# Substitutions in a nanobody against a SiaC family protein

The target was a bacterial SiaC family regulatory phosphoprotein domain-containing protein.

Target sequence: MAFYLEKQKTVSTPYILVDEDKKYMKMEGRSFHENVAEFFREINDWLDGYLAPDFGSFTFDCELNYFNSSTAKLLLNMLMKMDKYASAEKKVTVNWITTESNEIIIECGEDFREEVNNLNFNLVINSEIPQH

Starting nanobody, numbered sequentially along the chain: EVQLVESGGGVVQPGGSLRLSCAASGSIFSIIAMAWYRQAPGKQRELVALIADDGSIESADSVKGRFTISRVNAKDTVYLQMNSLRPEDTALYYCYMFLEEGLQLVDYWGQGTLVTVSS

Predicted complex (target, then binder):
């Protein structure tokens, strides 16, 4: 049975969707709980099993407004795991989604992109709607 | 550099009350979240309560109805009112703040304040 995980956001943890049938993971919102390792463990355990065989493709959409250092470390480790298995035949796409006003998250995305080699890492910077 | 100073720990009988406070000092642009975590001997550090900049609050199920977190933004201070204390609340309580400092998001931790609930 294909893996499926959906967690609603809390004050300190993001929304998460993992849908193996769609070869897709989404993370959005904010993440500043210190004990996020257990939250990420289930995802990482699944990734270890999913990425090792011939999975074909995988897409991760990451749209985080804020994240603390504990989350940053776990995200980087997750990205490096994806990068390890990525190739022309096992295409991994990461979309780092943010807005032009979120300079801190833009810079984090640029830094993470420099740490990976095989991933298709896209900075997706949306324009903000002008306010009167 | 930001420093967090905790106070209010001590020894209390079961059923008693304590109020912890934690003040941030230094150059702060904005505080996104303030929290209390605790660590009992031999256990992992756990969230007790958190209050975000939009006023939303998260608390551990084990303390709901007994502990109340609050913040005073003008003083960069977070409080934890602990009522109906139990022996299992005995732990080192850590102040945590997640804040914007320049163009960086930084977490800070206090040194911890000991709460002992003696039977």
């Amino acid at each position: 049975m294909a893996f499926y995980l959906e967690k609603q956001k809390t004050v300190s943890t993001p929304y998460i969707l993992v849908d193996e049938d769609k070869k897709y993971m989404k993370m959005e919102g904010r993440s500043f709980h210190e004990n996020v390792a257990e939250f990420f463990r289930e995802i990482n355990d699944w990734l270890d099993g999913y990425l090792a065989p011939d999975f074909g493709s995988f897409t991760f959409d990451c749209e985080l407004n804020y994240f603390n250092s504990s989350t940053a470390k776990l995200l980087l480790n997750m990205l490096m795991k994806m990068d390890k298995y990525a190739s022309a035949e096992k295409k991994v796409t990461v979309n780092w989604i943010t807005t032009e006003s979120n300079e801190i998250i833009i810079e984090c995305g640029e830094d993470f992109r420099e740490e990976v080699n095989n991933l298709n890492f896209n900075l997706v910077i949306n324009s903000e709607i002008p306010q009167h | 550099e930001v420093q967090l100073v905790e106070s209010g720990g001590g020894v209390v009988q079961p059923g008693g009350s304590l109020r912890l406070s934690c003040a941030a000092s230094g150059s702060i642009f904005s505080i996104i979240a303030m929290a209390w975590y605790r660590q009992a001997p031999g256990k992992q550090r756990e969230l007790v309560a958190l209050i975000a900049d939009d006023g939303s609050i998260e608390s551990a199920d084990s303390v709901k109805g007994r502990f109340t977190i609050s913040r005073v933004n003008a003083k960069d201070t977070v409080y934890l009112q602990m009522n109906s204390l139990r022996p299992e609340d005995t732990a080192l309580y850590y102040c945590y703040m997640f804040l914007e400092e320049g163009l960086q998001l930084v977490d800070y931790w206090g040194q911890g304040t000991l709460v002992t609930v003696s039977s």

All structures and binding changes here were predicted by computer, not measured.

## The CDR2 edge and the CDR3 loop

The first step, E58->H in CDR2, was predicted to bind worse than its parent, the starting design. The glutamate had packed against target V11 and hydrogen-bonded to target S12, including its backbone, whereas histidine only grazed V11. The binder's framework residues Y37, R45 and L47 also lost interactions with target E34, N35 and H33, respectively. A ring probably could not replace the carboxylate as a hydrogen-bond acceptor here.

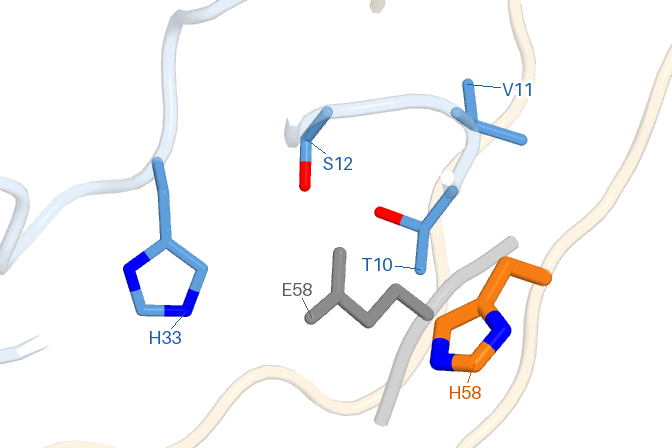
E58->H beside target T10, V11, S12 and H33, with the old side chain gray, the new one orange and target residues blue. Dashes in these pictures mark polar contacts in a single prediction; some don't hold up in repeat predictions, and the text doesn't count them.

Together, L99->G and Q104->Y in CDR3 yielded a firmer modelled grip, and this variant became the parent. Binder position 99 had no lasting target contact before or after, and position 104 only brushed the target's I104 with either side chain. The contacts did not explain the gain, and neither substitution could be credited alone.

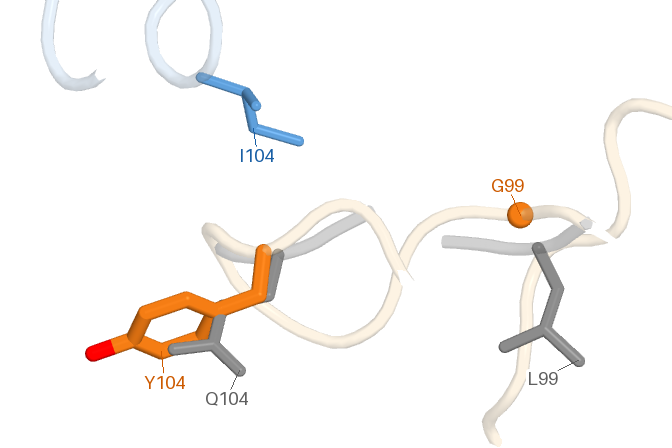
L99->G and Q104->Y, with target I104.

## Around target Y66 and S69

With I32->M in CDR1, the predicted complex was far looser than the parent's. Isoleucine had packed against target Y66, but the methionine variant could not be placed on the target with confidence. Both residues are hydrophobic, so the longer, more flexible chain may have been the difficulty.

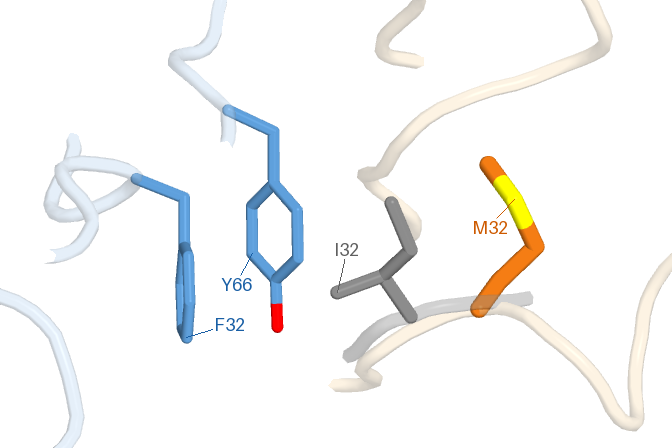
I32->M laid onto the parent's pose, near target F32 and Y66.

D107->N in CDR3 sent predicted binding far down. The aspartate had hydrogen-bonded to target S69, and with asparagine no reliable binding arrangement emerged. The two are nearly the same size, which suggested that the charged carboxylate, a stronger acceptor than an amide, mattered.

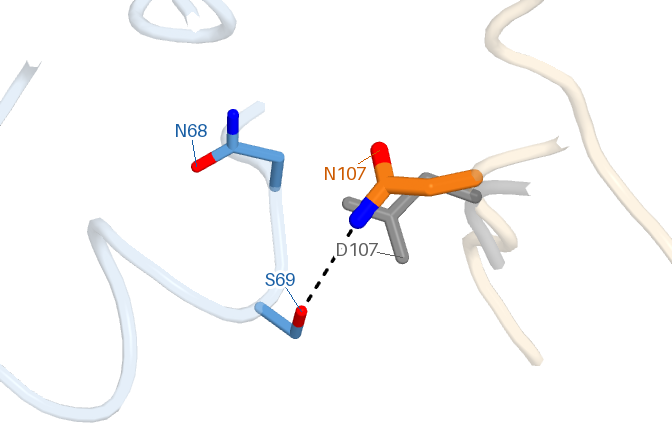
D107->N near target N68 and S69.

## Either side of target F32

After L50->V and A52->S in CDR2, the target was expected to be bound far worse than by the parent. Valine kept leucine's packing on target F32 and added target V11, while serine lost alanine's faint touch on F32. Binder E58 gained packing on target T10, but binder S56 let go of target V11 and R30, and binder R45 lost its backbone hydrogen bond to target N35. These losses may have outweighed the new packing, though the responsible substitution was not isolated.

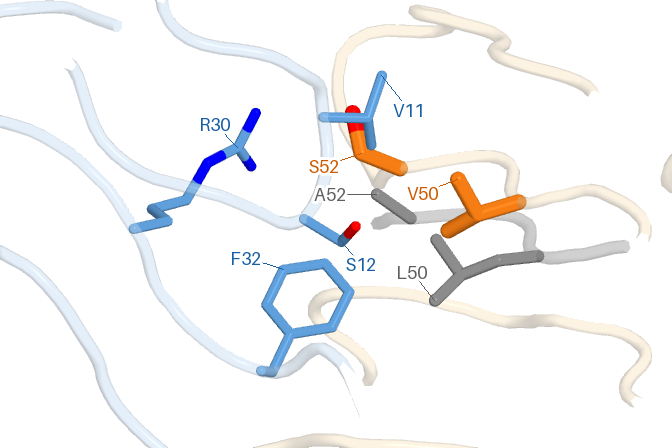
L50->V and A52->S among target V11, S12, R30 and F32.

I32->Q gave a binder with a far weaker computed grip. Glutamine still lay against target Y66, but binder Y96 lost its hydrogen bond to target N68. Like methionine, glutamine is long and flexible, and its polar tip was probably a poor substitute for hydrocarbon beside the ring.

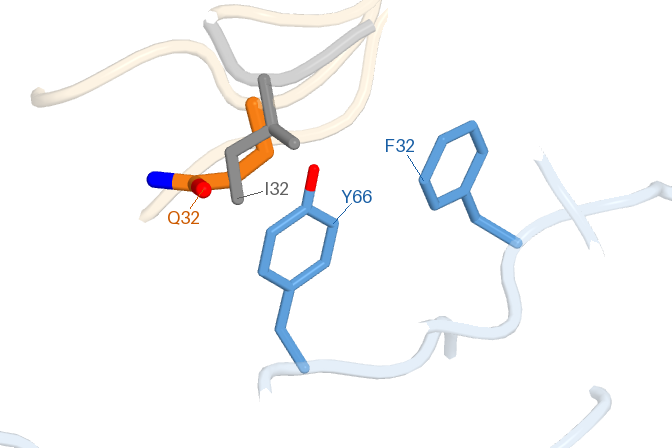
I32->Q near target F32 and Y66.

The complex bearing I32->L was predicted to be tighter, and this variant became the parent. Leucine packed on target Y66 as isoleucine had. Binder L50 gained packing on target S12, although hydrogen bonds from binder S56 to target R30 and from binder E58 to the S12 backbone dropped out. Taken together, the substitutions at position 32 suggested a preference for a branched aliphatic side chain, with leucine's shape fitting best.

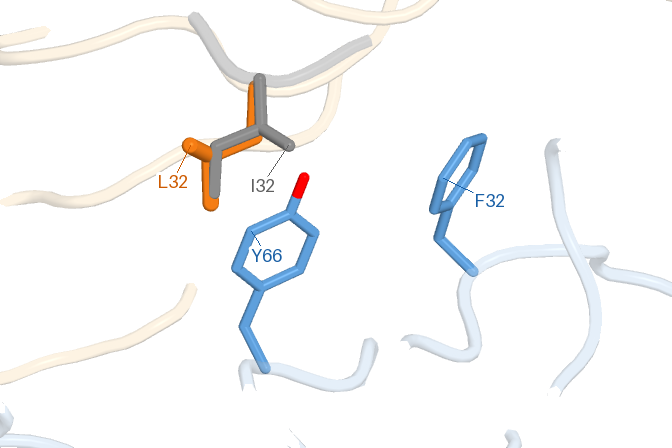
I32->L near target F32 and Y66.

The pair L32->M and L50->Y lowered modelled binding sharply. The leucines had packed on target Y66 and on target V11, S12 and F32, respectively, and without them the prediction found no convincing placement. Tyrosine may have crowded its site, but methionine at position 32 had already been damaging alone and could have accounted for the result.

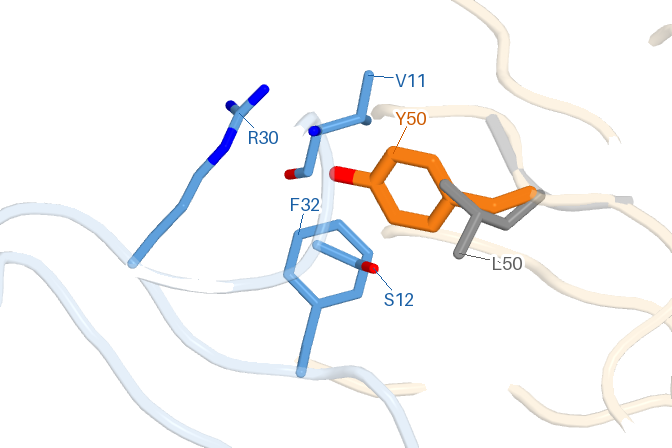
L50->Y laid onto the parent's pose, among target V11, S12, R30 and F32.

With L50->M alone, the target was predicted to be bound far worse. Methionine touched the same target residues as leucine, yet binder Y37, R45 and L47 lost interactions with target E34, N35 and H33, as they had with E58->H. The longer chain may have shifted the binder enough to unseat its framework. Preserving local contacts did not preserve the whole interface.

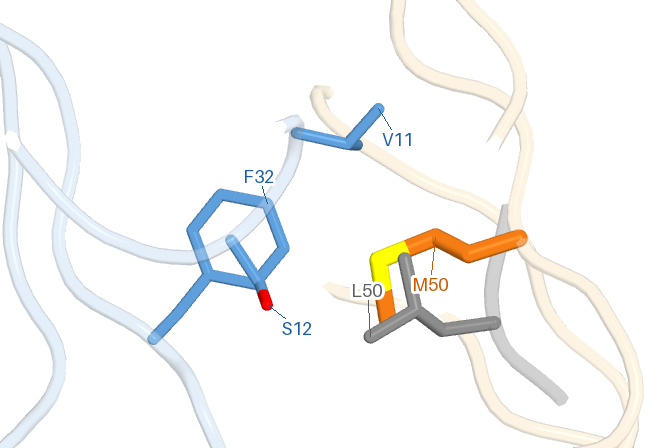
L50->M among target V11, S12 and F32.

## The outer part of CDR1

F29->S yielded a binder expected to grip more firmly, and it became the parent. Neither side chain made a persistent target contact, and binder D53 lost its salt bridge to target R30, so the contacts offered no explanation. An indirect effect on the shape of CDR1 was one possibility.

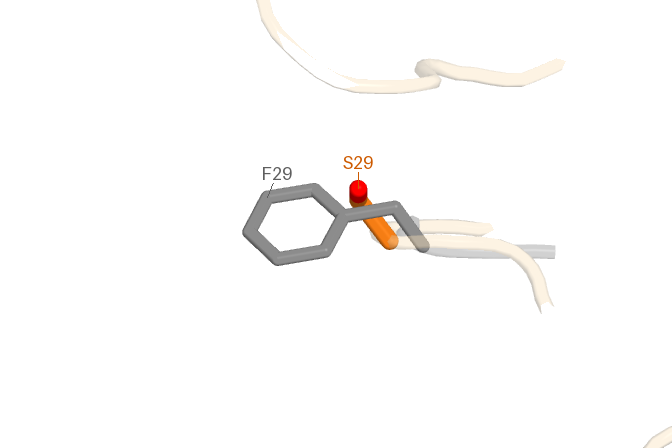
F29->S, with no target residue close enough to be drawn.

## CDR3 and the faces beside it

With E58->K in CDR2 and F98->Y in CDR3, the computed complex was far looser. In this parent, E58 packed on target V11 and again hydrogen-bonded to both the side chain and backbone of target S12, while binder F98 lay against target F32, Y66, F67 and N68. The variant had no dependable bound structure. Lysine reversed a charge and removed an acceptor, and tyrosine added a hydroxyl to a largely aromatic site; either could have been responsible.

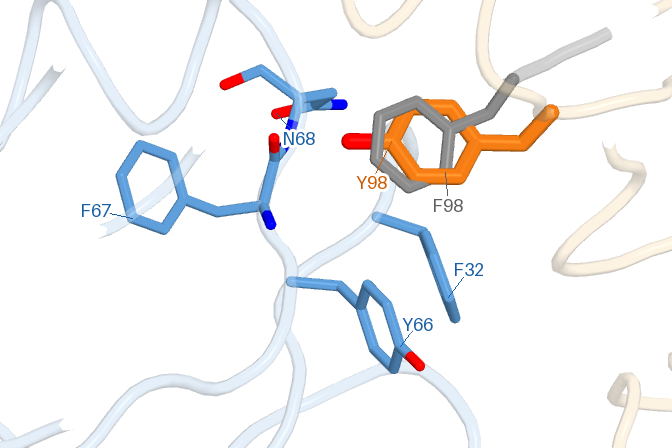
F98->Y among target F32, Y66, F67 and N68.

E100->P in CDR3 left predicted binding about flat, and the parent was kept. Proline made only glancing contact with target I104, where glutamate had packed. Meanwhile binder A52 packed on target F32, and binder D53 gained a salt bridge to target R30 and a hydrogen bond to target Y66. Either these compensated or the glutamate had contributed little.

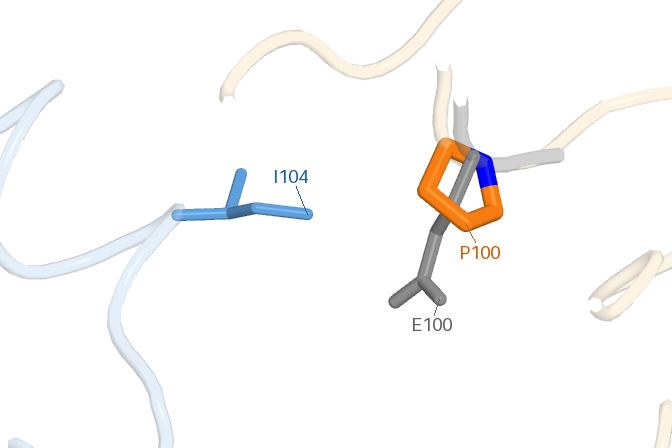
E100->P beside target I104.

Following A33->I in CDR1 and L103->F in CDR3, modelled binding was far worse than the parent's. The alanine had packed on target F32 and the leucine on target I104, but the variant could not be positioned reliably. Both substitutions added bulk at existing contacts, so crowding at either was plausible.

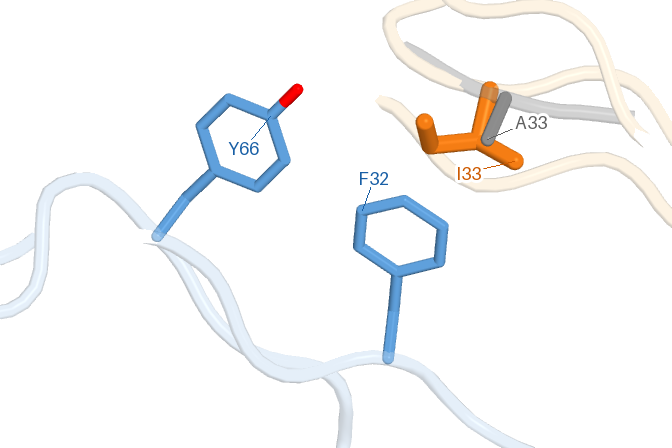
A33->I near target F32 and Y66.

F98->L gave about the same predicted grip and was not carried forward. Leucine retained packing on target Y66 and N68 but lost F32 and F67. Hydrogen bonds from binder R45, E58 and Y96 to target N35, S12 and N68, respectively, also disappeared. In exchange, binder L32 formed a backbone hydrogen bond to target Y66, and binder R45 and A52 packed on target E34 and R30. An aromatic ring thus seemed dispensable at position 98 when another hydrophobic residue took its place.

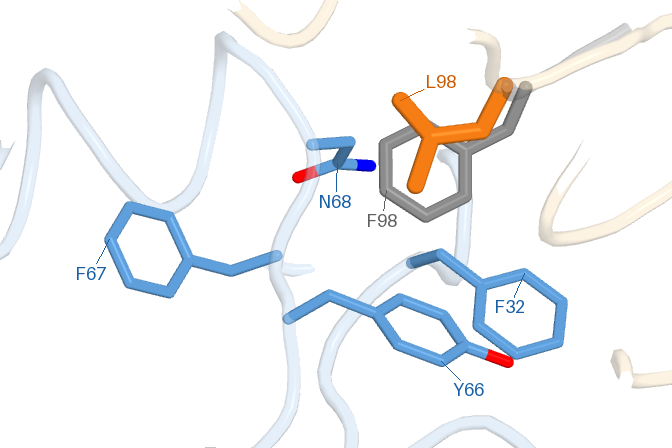
F98->L among target F32, Y66, F67 and N68.

## Target R30, F32 and I104

The complex with D54->M and E58->Q in CDR2 was expected to be far looser. Binder D54 had formed a salt bridge with target R30, and binder E58 had engaged target V11 and S12. With both carboxylates gone, no trustworthy placement was found. Methionine cannot form a salt bridge and glutamine is a weaker acceptor than glutamate, but their effects could not be separated.

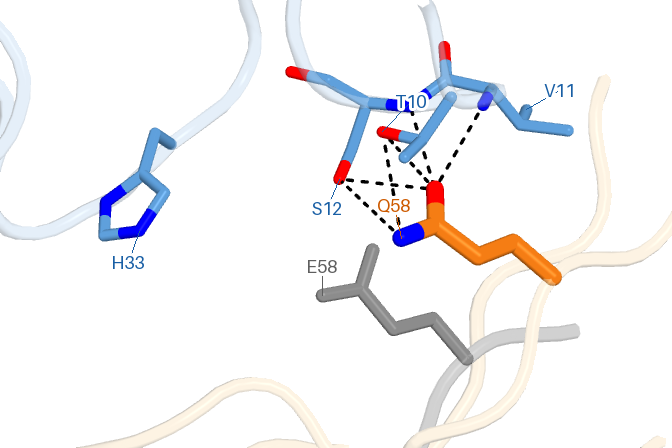
E58->Q near target T10, V11, S12 and H33.

A33->G with L103->H brought computed binding down. Glycine scarcely reached target F32, and histidine only skimmed target E103, I104 and E107, where leucine had packed on I104. Binder A52 and D53 gained the same contacts as with E100->P, yet the variant still fell short. The lost hydrophobic packing at either position, or both, was a likely cause.

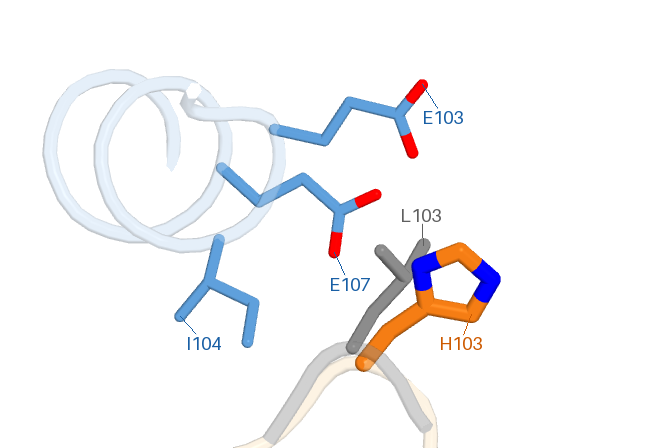
L103->H near target E103, I104 and E107.

After L50->A, the target was predicted to be bound about as well as before, so the parent stayed. Alanine kept target F32 but gave up V11 and S12. Binder A52 picked up F32, and binder D53 packed on and hydrogen-bonded to target Y66, while binder L105 lost its packing there. Since alanine was tolerated but methionine and the valine-containing pair were not, size alone could not explain position 50; how its neighbours settled probably mattered too.

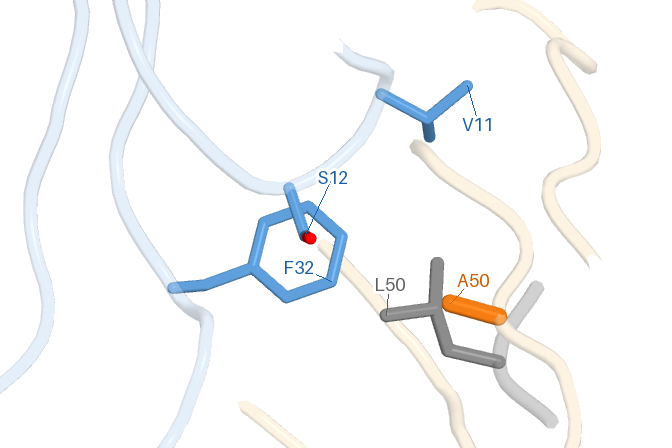
L50->A among target V11, S12 and F32.

## The interface as a whole

The best design carried F29->S, I32->L, L99->G and Q104->Y. It was predicted to bind far better than the starting nanobody, with moderate confidence in the modelled interface.

Final sequence: EVQLVESGGGVVQPGGSLRLSCAASGSISSILAMAWYRQAPGKQRELVALIADDGSIESADSVKGRFTISRVNAKDTVYLQMNSLRPEDTALYYCYMFGEEGLYLVDYWGQGTLVTVSS

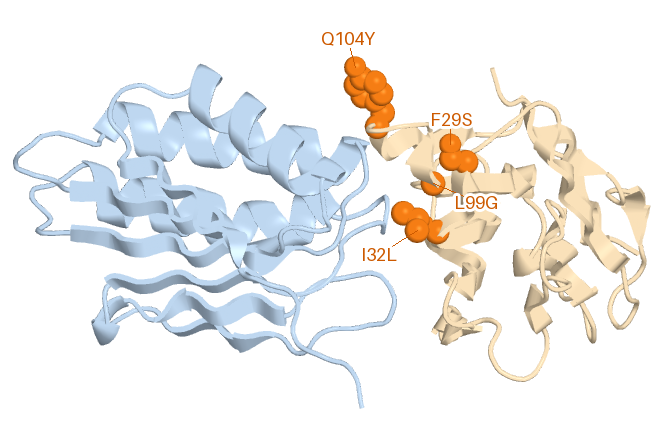
The final complex, with the target pale blue, the binder pale orange and side chains that differ from the start as orange spheres.

The predictions favored compact hydrophobic side chains against target F32 and Y66: leucine at binder position 32, alanine at 33, leucine or alanine at 50, and phenylalanine or leucine at 98. Binder L103 and L105 covered target I104, while position 100 tolerated proline. Around this core, they favored carboxylates at binder 107 for target S69, at 58 for target S12 and, on evidence from a paired change only, at 54 for target R30. Framework contacts with target H33, E34 and N35 were present in the best design and partly lost in several weaker ones.

The predictions disfavored methionine or glutamine at binder 32, methionine at 50, histidine at 58 and asparagine at 107, along with enlarging or replacing 33 and 103 together as tried here. Serine at 29 and the pair G99 and Y104 were favored despite little or no target contact, so positions outside the direct interface also deserved attention.